# Reshaping a nanobody against excinuclease ABC subunit C

The target sequence, from bacterial excinuclease ABC subunit C: MFYVYILQSQKDKGLYIGYTNNLKKRIKEHQSGQVFATKGRSPMKLIHYQGFLSQKDALETEKYLKTTRGWERIHRMLNNTLK

The starting binder, a 122-residue nanobody: QVQLQESGGGSVQAGGSLKLSCAASGRSSSIKTWGWFRQAPGQDREFVATILSTGSTNYADSVKGRFTISRDNAKNTGYLQMNSLKPEDTAVYYCAANLYNVFGDESFYHYWGQGTQVTVSS

This is the structural model for those sequences.
Amino acid sequence: MFYVYILQSQKDKGLYIGYTNNLKKRIKEHQSGQVFATKGRSPMKLIHYQGFLSQKDALETEKYLKTTRGWERIHRMLNNTLK
Amino acid sequence: QVQLQESGGGSVQAGGSLKLSCAASGRSSSIKTWGWFRQAPGQDREFVATILSTGSTNYADSVKGRFTISRDNAKNTGYLQMNSLKPEDTAVYYCAANLYNVFGDESFYHYWGQGTQVTVSS
Repeated sequence: MFYVYILQSQKDKGLYIGYTNNLKKRIKEHQSGQVFATKGRSPMKLIHYQGFLSQKDALETEKYLKTTRGWERIHRMLNNTLK
Repeated sequence: QVQLQESGGGSVQAGGSLKLSCAASGRSSSIKTWGWFRQAPGQDREFVATILSTGSTNYADSVKGRFTISRDNAKNTGYLQMNSLKPEDTAVYYCAANLYNVFGDESFYHYWGQGTQVTVSS
């Protein structure tokens, strides 16, 4: 199973989108400050993830969610979470 | 949708200061993240600084304590104050923006300026 996930910093409310084949391990790496992109933004909260059987589908979804259209969809989809 | 234009680049002696500006037009009132990146000849583009609409900032280790990112929402402008400049700061500096509060590498920024040259001579 391949995952696309969204984290929110509780410090500054900024969002991060990532890809992994091991969601639990990757989230622990973010929380322990092992990931440069989210280092210093802790605590990080996992607010959404999607699982895919196809690695290609997961990678294409990550790419799409980082576009302007993808960010618009994230905010519609997570409207209650991101209030 | 959003157009970005840098200004304030130029040549300065080591130890000097420059202030870069990034003017936004179009849907610029929606900008929530401003970023600055730089690229020296033969190098990959590197992160310099970011500021979110929440006021949160982050800096590359190489510029901490010398550079200050700021924003003026009334003017739809981002700024980078660069103090104590070194020859290794010589690069083309790019401003970047996202309509949402984000952080990460350059792939998280949707709008980019053309770049402004900063040259620091010893």

The target's site spanned strand residues (including Leu15, Tyr16 and Ile17), loop residues (including Asp12, Arg41 and Thr68) and the helical Lys66, Trp71, Glu72 and His75. The nanobody met it with its CDR2 and CDR3 loops. Numbering runs sequentially along each chain, not by an antibody scheme.

All structures and outcomes here were computed, not measured. Each variant was built on the running best and compared with it.

## Variant 1: positions 54 and 102

Thr54→Lys in CDR2 and Val102→Thr in CDR3 came out behind in the prediction. Thr54 had hydrogen-bonded to the backbone of target Asp12, and Val102 had rested against target Trp71. The variant had no reliable pose, so its contacts are unknown, but a hydroxyl may suit that aromatic neighbor less than a methyl.

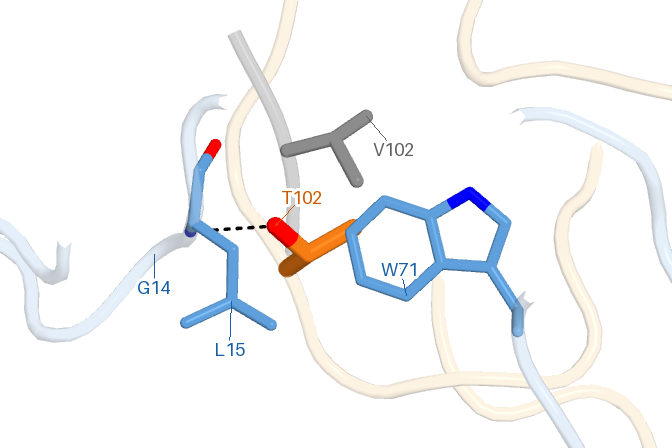
Val102→Thr near target Leu15 and Trp71, with the old side chain gray, the new one orange and target residues blue. Throughout, dashed lines are the polar contacts of just the one model drawn; the discussion ignores those that don't recur across predictions.

## Variant 2: positions 58 and 108

Predicted affinity was lower with Asn58→Glu in CDR2 and Phe108→Ile in CDR3. Asn58 had only grazed target Arg41, while Phe108 had lain against target Tyr16, Lys66 and Trp71. Glutamate could in principle pair with arginine, but no dependable pose emerged to show it.

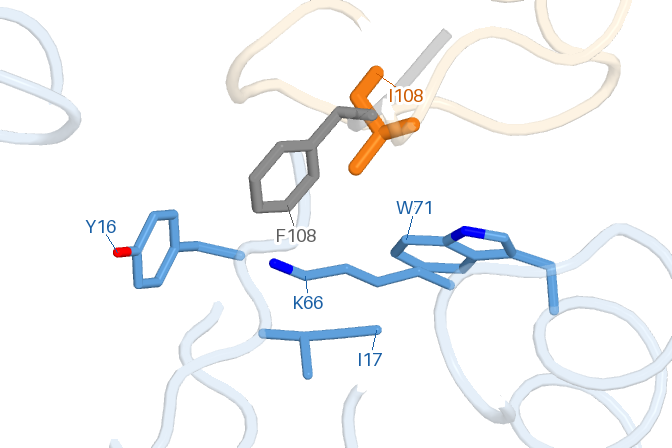
Phe108→Ile among target Tyr16, Ile17, Lys66 and Trp71.

## Variant 3: positions 52, 58 and 100

A variant combining Leu52→Gly and Asn58→Ile in CDR2 with Tyr100→Phe in CDR3 was predicted to bind worse. Glycine removed the side chain that had touched target Asp12, and isoleucine put hydrocarbon near target Arg41. Tyr100, which had leaned on target Trp71, Glu72 and His75, lost only its hydroxyl. With the placement uncertain, no single cause stood out.

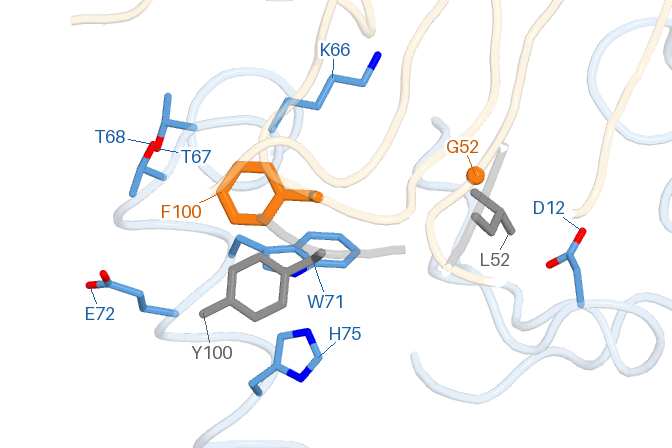
Tyr100→Phe and Leu52→Gly, with target Asp12, Trp71, Glu72 and His75.

## Variant 4: positions 52 and 103

Leu52→Ser in CDR2 and Phe103→Asp in CDR3 lowered predicted affinity. Phe103 had nestled among target Ser9, Gly14, Leu15, Tyr16, Ala37, Thr38, Arg41 and Met44, its backbone hydrogen-bonded to that of Leu15. No trustworthy pose remained. A small, charged aspartate would probably fill that pocket poorly, and serine offered less bulk against target Asp12.

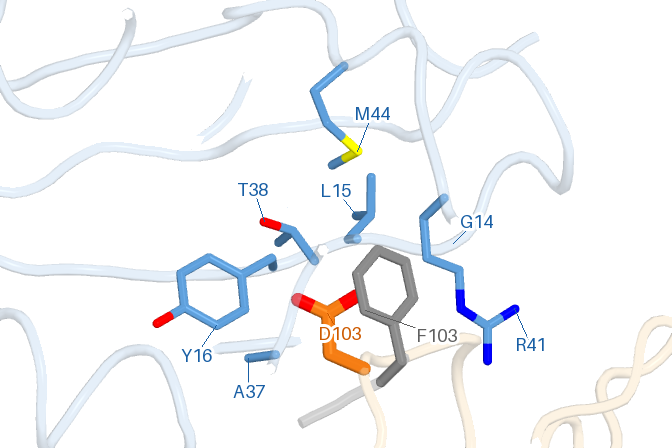
Phe103→Asp laid onto the earlier design's pose, near target Leu15, Tyr16, Arg41 and Met44.

## Variant 5: positions 52 and 102

The prediction put Leu52→Lys in CDR2 with Val102→Ile in CDR3 behind the running best. Lysine might have paired with target Asp12, and isoleucine might have extended the contact with target Trp71. The binder could not be placed with confidence, leaving the loss unexplained.

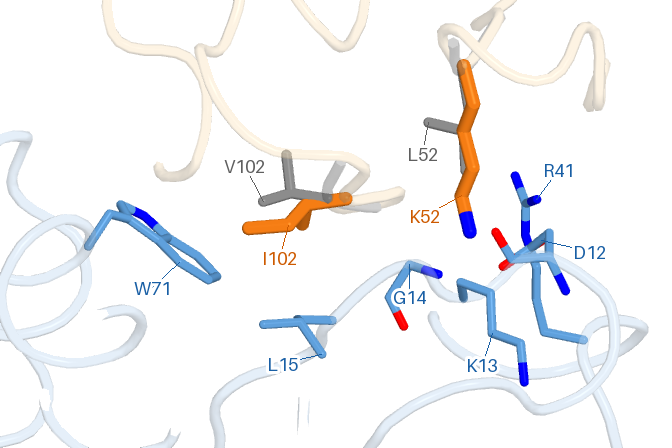
Val102→Ile and Leu52→Lys laid onto the earlier design's pose, near target Asp12 and Trp71.

## Variant 6: positions 100 and 103

With Tyr100→Arg and Phe103→Trp, both in CDR3, the nanobody was predicted to bind worse. Arginine replaced a ring that had lain on target Trp71, and tryptophan may have been too large for the pocket by target Tyr16. The pose was too uncertain to check either idea.

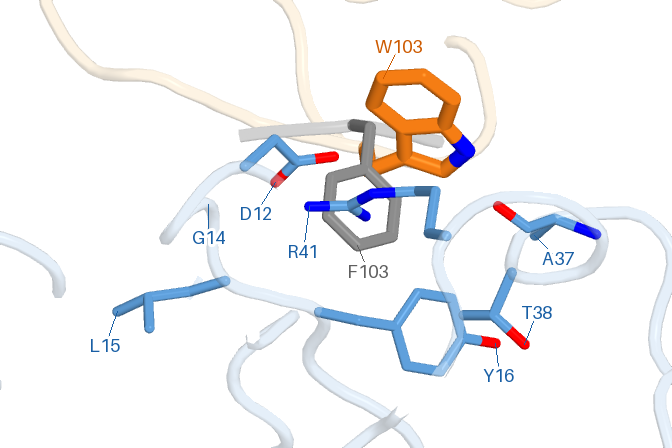
Phe103→Trp near target Leu15, Tyr16, Thr38 and Arg41.

## Variant 7: positions 54 and 56

Two CDR2 substitutions, Thr54→His and Ser56→Asn, came out behind in the prediction. Both original residues had hydrogen-bonded to target Asp12, and Ser56 to target Arg41 as well. No firm pose resulted, perhaps because longer side chains could not reproduce that short-range geometry.

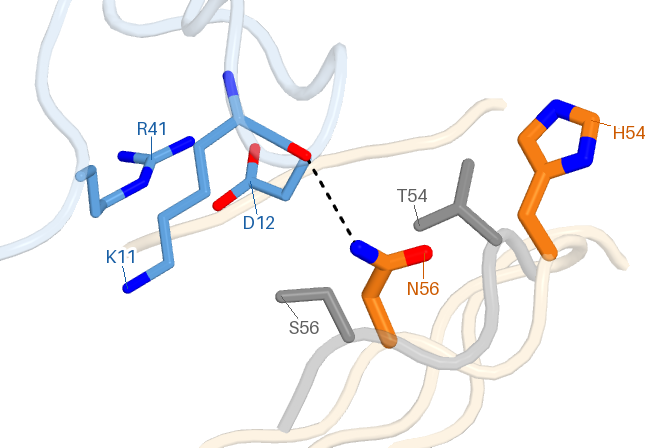
Ser56→Asn and Thr54→His beside target Lys11, Asp12 and Arg41.

## Variant 8: positions 52 and 100

Predicted affinity fell with Leu52→Phe in CDR2 and Tyr100→Phe in CDR3, and the pose was unreliable. Position 100 kept a ring of the kind that had met target Trp71. Position 52 changed shape more, and a rigid ring may have fitted awkwardly beside target Asp12.

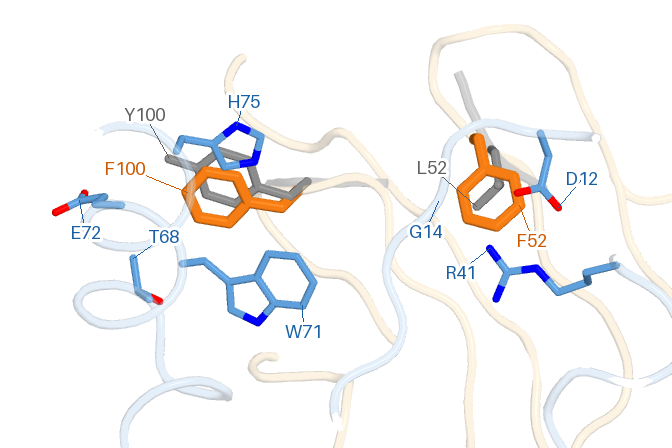
Tyr100→Phe and Leu52→Phe, with target Asp12, Trp71, Glu72 and His75.

## Variant 9: positions 100, 108 and 111

Tyr100→Phe, Phe108→Gln and Tyr111→Asn, all in CDR3, came out ahead in the prediction and became the running best.

Phe100 kept the contacts with target Trp71, Glu72 and His75, so the hydroxyl appeared dispensable. Gln108 gave up target Lys66 and Trp71 but stayed on Tyr16 and hydrogen-bonded to the backbone of Ile17. An amide can satisfy exposed backbone groups on a strand, as phenylalanine and isoleucine side chains cannot. Asn111 lost tyrosine's faint touch on target Thr68.

Elsewhere, binder Asn58 settled against target Arg41, and binder Asp105 against target Ala37. Binder Ser56 lost its hold on target Asp12, and binder His110 its bond to the target's Lys66 backbone. The gain belongs to the three substitutions jointly.

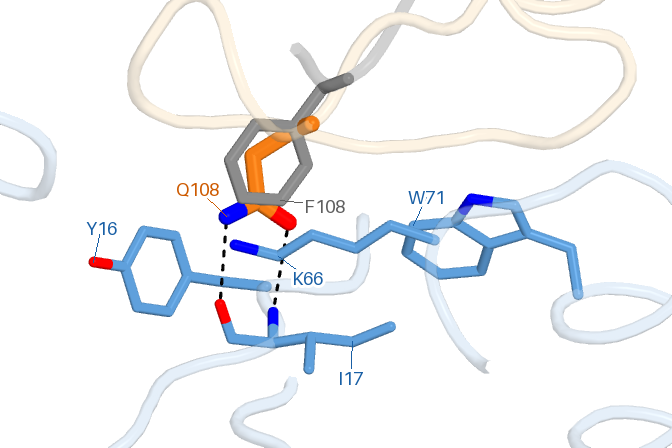
Phe108→Gln among target Tyr16, Ile17, Lys66 and Trp71.

## Variant 10: positions 56 and 103

Ser56→Arg in CDR2 with Phe103→Tyr in CDR3 was predicted to bind far worse, and gave no credible pose. Ser56 had by then only brushed target Asp12. Arginine may have been repelled by nearby target Arg41, or the added hydroxyl may have crowded the pocket around binder Phe103.

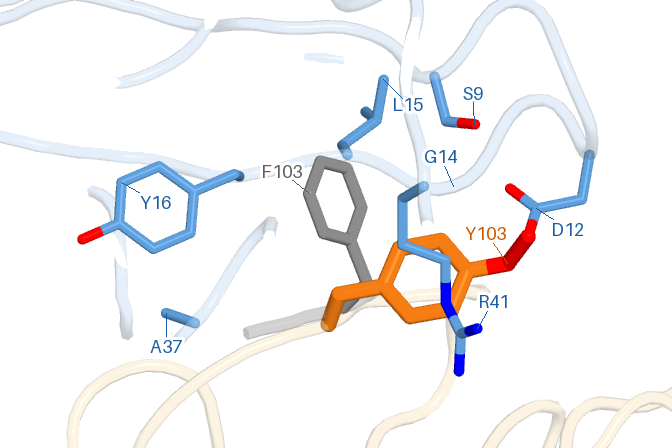
Phe103→Tyr near target Ser9, Leu15, Tyr16 and Arg41.

## Variant 11: positions 52, 98 and 105

Predicted affinity was much lower with Leu52→Tyr in CDR2 plus Asn98→Asp and Asp105→Asn in CDR3. The original residues had met target Asp12, Trp71 (faintly) and Ala37, respectively. The variant added bulk in CDR2 and moved a negative charge along CDR3, but without a settled pose those effects could not be separated.

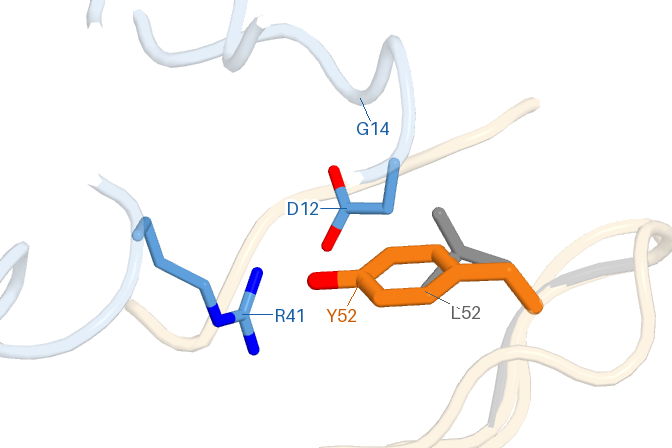
Leu52→Tyr laid onto the earlier design's pose, near target Asp12, Gly14 and Arg41.

## Variant 12: positions 52, 58 and 108

Leu52→Arg and Asn58→Phe in CDR2, together with Gln108→Tyr in CDR3, fell far behind in the prediction. Larger side chains replaced those touching target Asp12 and Arg41, and the amide suited to the target's Ile17 backbone was gone. Any of these could explain why no convincing pose formed.

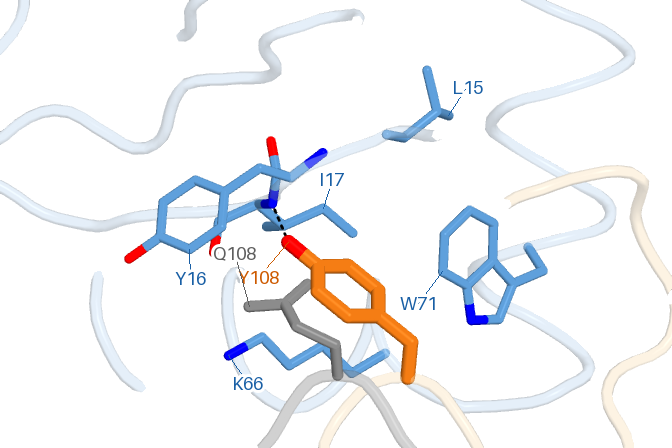
Gln108→Tyr near target Tyr16, Ile17, Lys66 and Trp71.

## Variant 13: positions 104 and 107

The CDR3 pair Gly104→Asn and Ser107→Leu sharply lowered predicted affinity. Gly104 had skimmed target Tyr16 and Ala37, while Ser107 had hydrogen-bonded to target Lys66. Leucine's side chain cannot make that bond, and the loop may need glycine's flexibility, though the pose was too doubtful to tell.

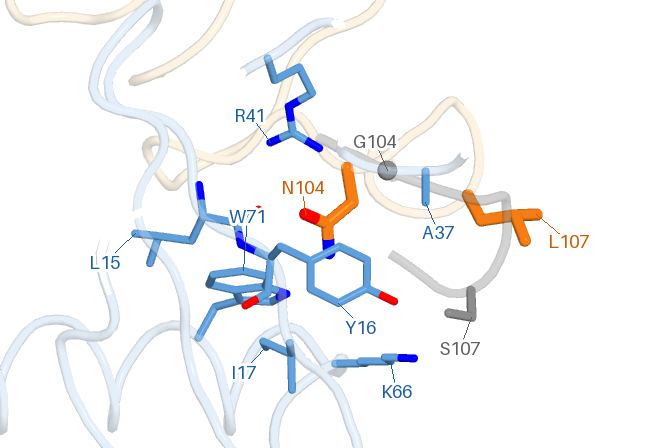
Gly104→Asn and Ser107→Leu, with target Tyr16, Ala37 and Lys66.

## Variant 14: positions 98 and 103

Carrying Asn98→Asp and Phe103→Val in CDR3, the nanobody was predicted to bind much worse and had no dependable placement. Aspartate added charge near target Trp71. Valine, though hydrophobic, probably left much of the pocket by target Leu15 and Tyr16 empty.

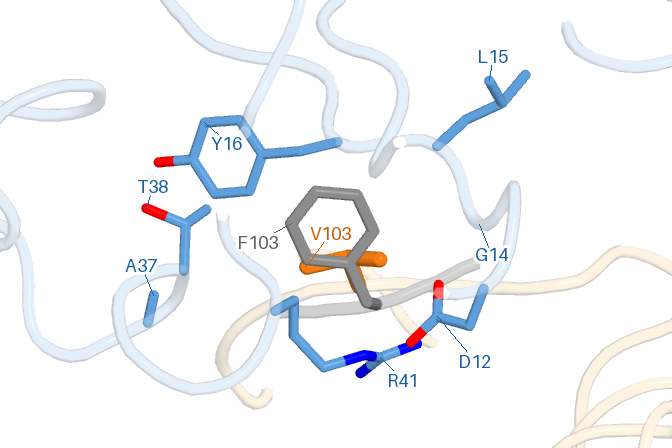
Phe103→Val near target Leu15, Tyr16, Thr38 and Arg41.

## Variant 15: positions 105 and 108

Asp105→Glu and Gln108→Glu in CDR3 came out far behind in the prediction. The first lengthened a side chain that had rested on target Ala37. The second removed the amide's hydrogen-bond donor, which may have been needed at the target's Ile17 backbone. No reliable pose was available to confirm this.

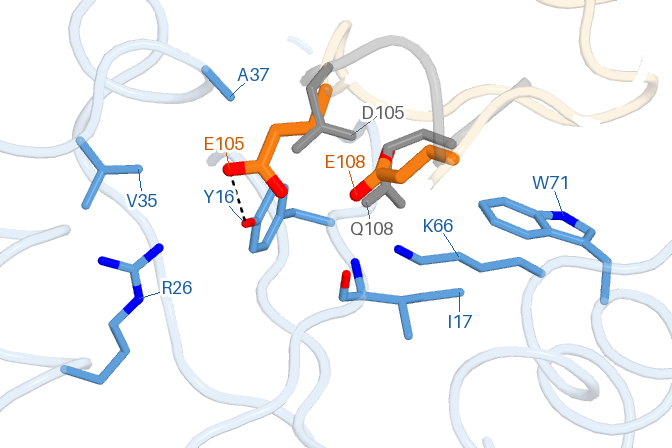
Gln108→Glu and Asp105→Glu, with target Tyr16, Ile17 and Ala37.

## Variant 16: positions 99 and 110

With Leu99→Gln and His110→Pro in CDR3, predicted affinity was much higher, and this variant became the running best.

His110 had touched target Thr68 and hydrogen-bonded to its backbone. Pro110 gave up the bond but lay against target Thr67, Thr68 and Trp71. Its compact ring may fit this surface closely while stiffening CDR3. Gln99 kept leucine's light touch on target Thr68 and also grazed Glu72. Proline's contacts changed more, but neither substitution was tested alone.

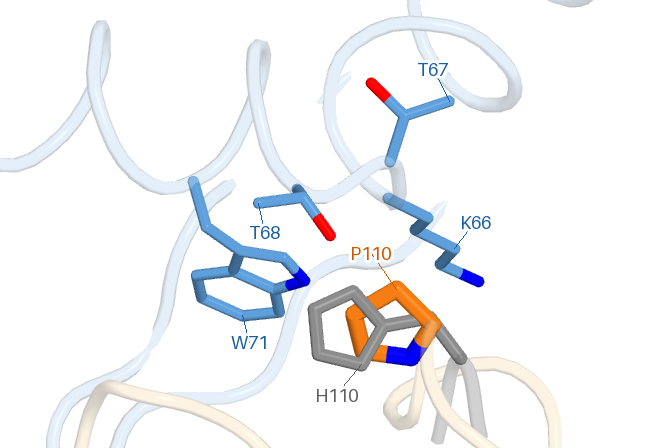
His110→Pro beside target Lys66, Thr67, Thr68 and Trp71.

## Variant 17: positions 102 and 107

Val102→Met and Ser107→Gln in CDR3 were predicted to bind far worse, with no clear pose. Both lengthened short side chains, which had contacted target Trp71 and Lys66, respectively. Together with the threonine and isoleucine variants, this hinted that position 102 needs valine's particular size and nonpolar surface.

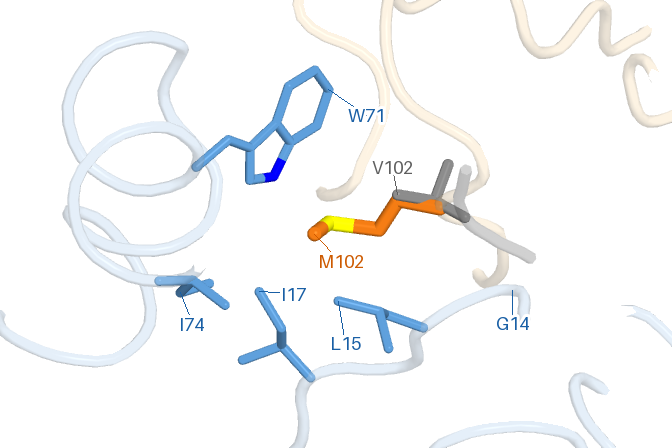
Val102→Met near target Leu15, Ile17, Trp71 and Ile74.

## Variant 18: positions 50 and 101

Thr50→Ser in CDR2 and Asn101→Asp in CDR3 came out ahead in the prediction and were carried forward.

Ser50 lost threonine's marginal contact with target Arg41, and Asp101 kept the backbone-to-backbone hydrogen bond with target Leu15. Neither explained the gain directly. Binder Gln99, however, now hydrogen-bonded to the target's Thr68 backbone and pressed against Glu72, suggesting a subtle resettling of CDR3.

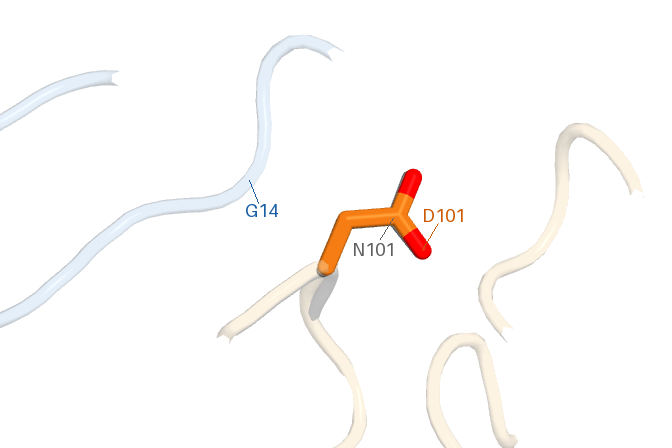
Asn101→Asp beside target Gly14.

## The resulting design

Variant 18 was the best overall, with a confidently modelled interface and much higher predicted affinity than the start. It carried Thr50→Ser, Leu99→Gln, Tyr100→Phe, Asn101→Asp, Phe108→Gln, His110→Pro and Tyr111→Asn.

Its sequence: QVQLQESGGGSVQAGGSLKLSCAASGRSSSIKTWGWFRQAPGQDREFVASILSTGSTNYADSVKGRFTISRDNAKNTGYLQMNSLKPEDTAVYYCAANQFDVFGDESQYPNWGQGTQVTVSS

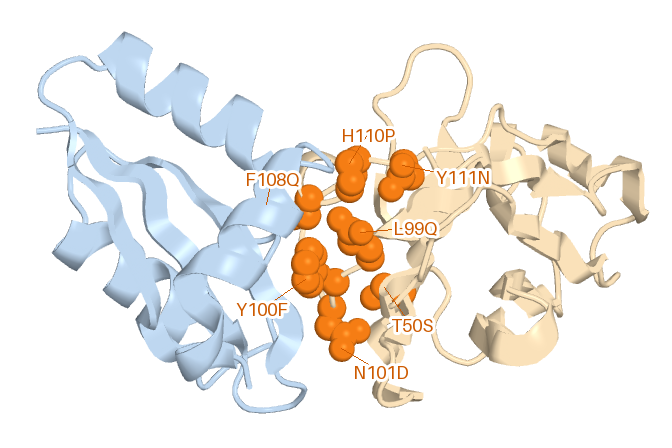
The final complex, with the target pale blue, the binder pale orange and the side chains that differ from the start as orange spheres.

## What this target wants from a binder

Substitutions always came in groups, so preferences at single positions are inferences.

The predictions favor an interface carried by CDR3. Binder Phe103 filled the pocket around target Leu15 and Tyr16, while the backbones of binder residues 101 and 103 bonded to Leu15. Target Trp71 was covered mainly by nonpolar side chains: binder Phe100, Val102 and Pro110.

Around that core, the predictions favor well-placed hydrogen bonds. Binder Gln108 reached the target's Ile17 backbone, binder Gln99 reached target Glu72 and the Thr68 backbone, and binder Ser107 reached target Lys66. In CDR2, Leu52 and Ser56 met target Asp12, and Asn58 met target Arg41.

The predictions argue against replacing binder Leu52, Val102 or Phe103, since every variant that did so fell behind, even with close chemical relatives. They also disfavored variants that enlarged binder Ser56, Gly104 or Ser107, or gave up the amide of binder Gln108.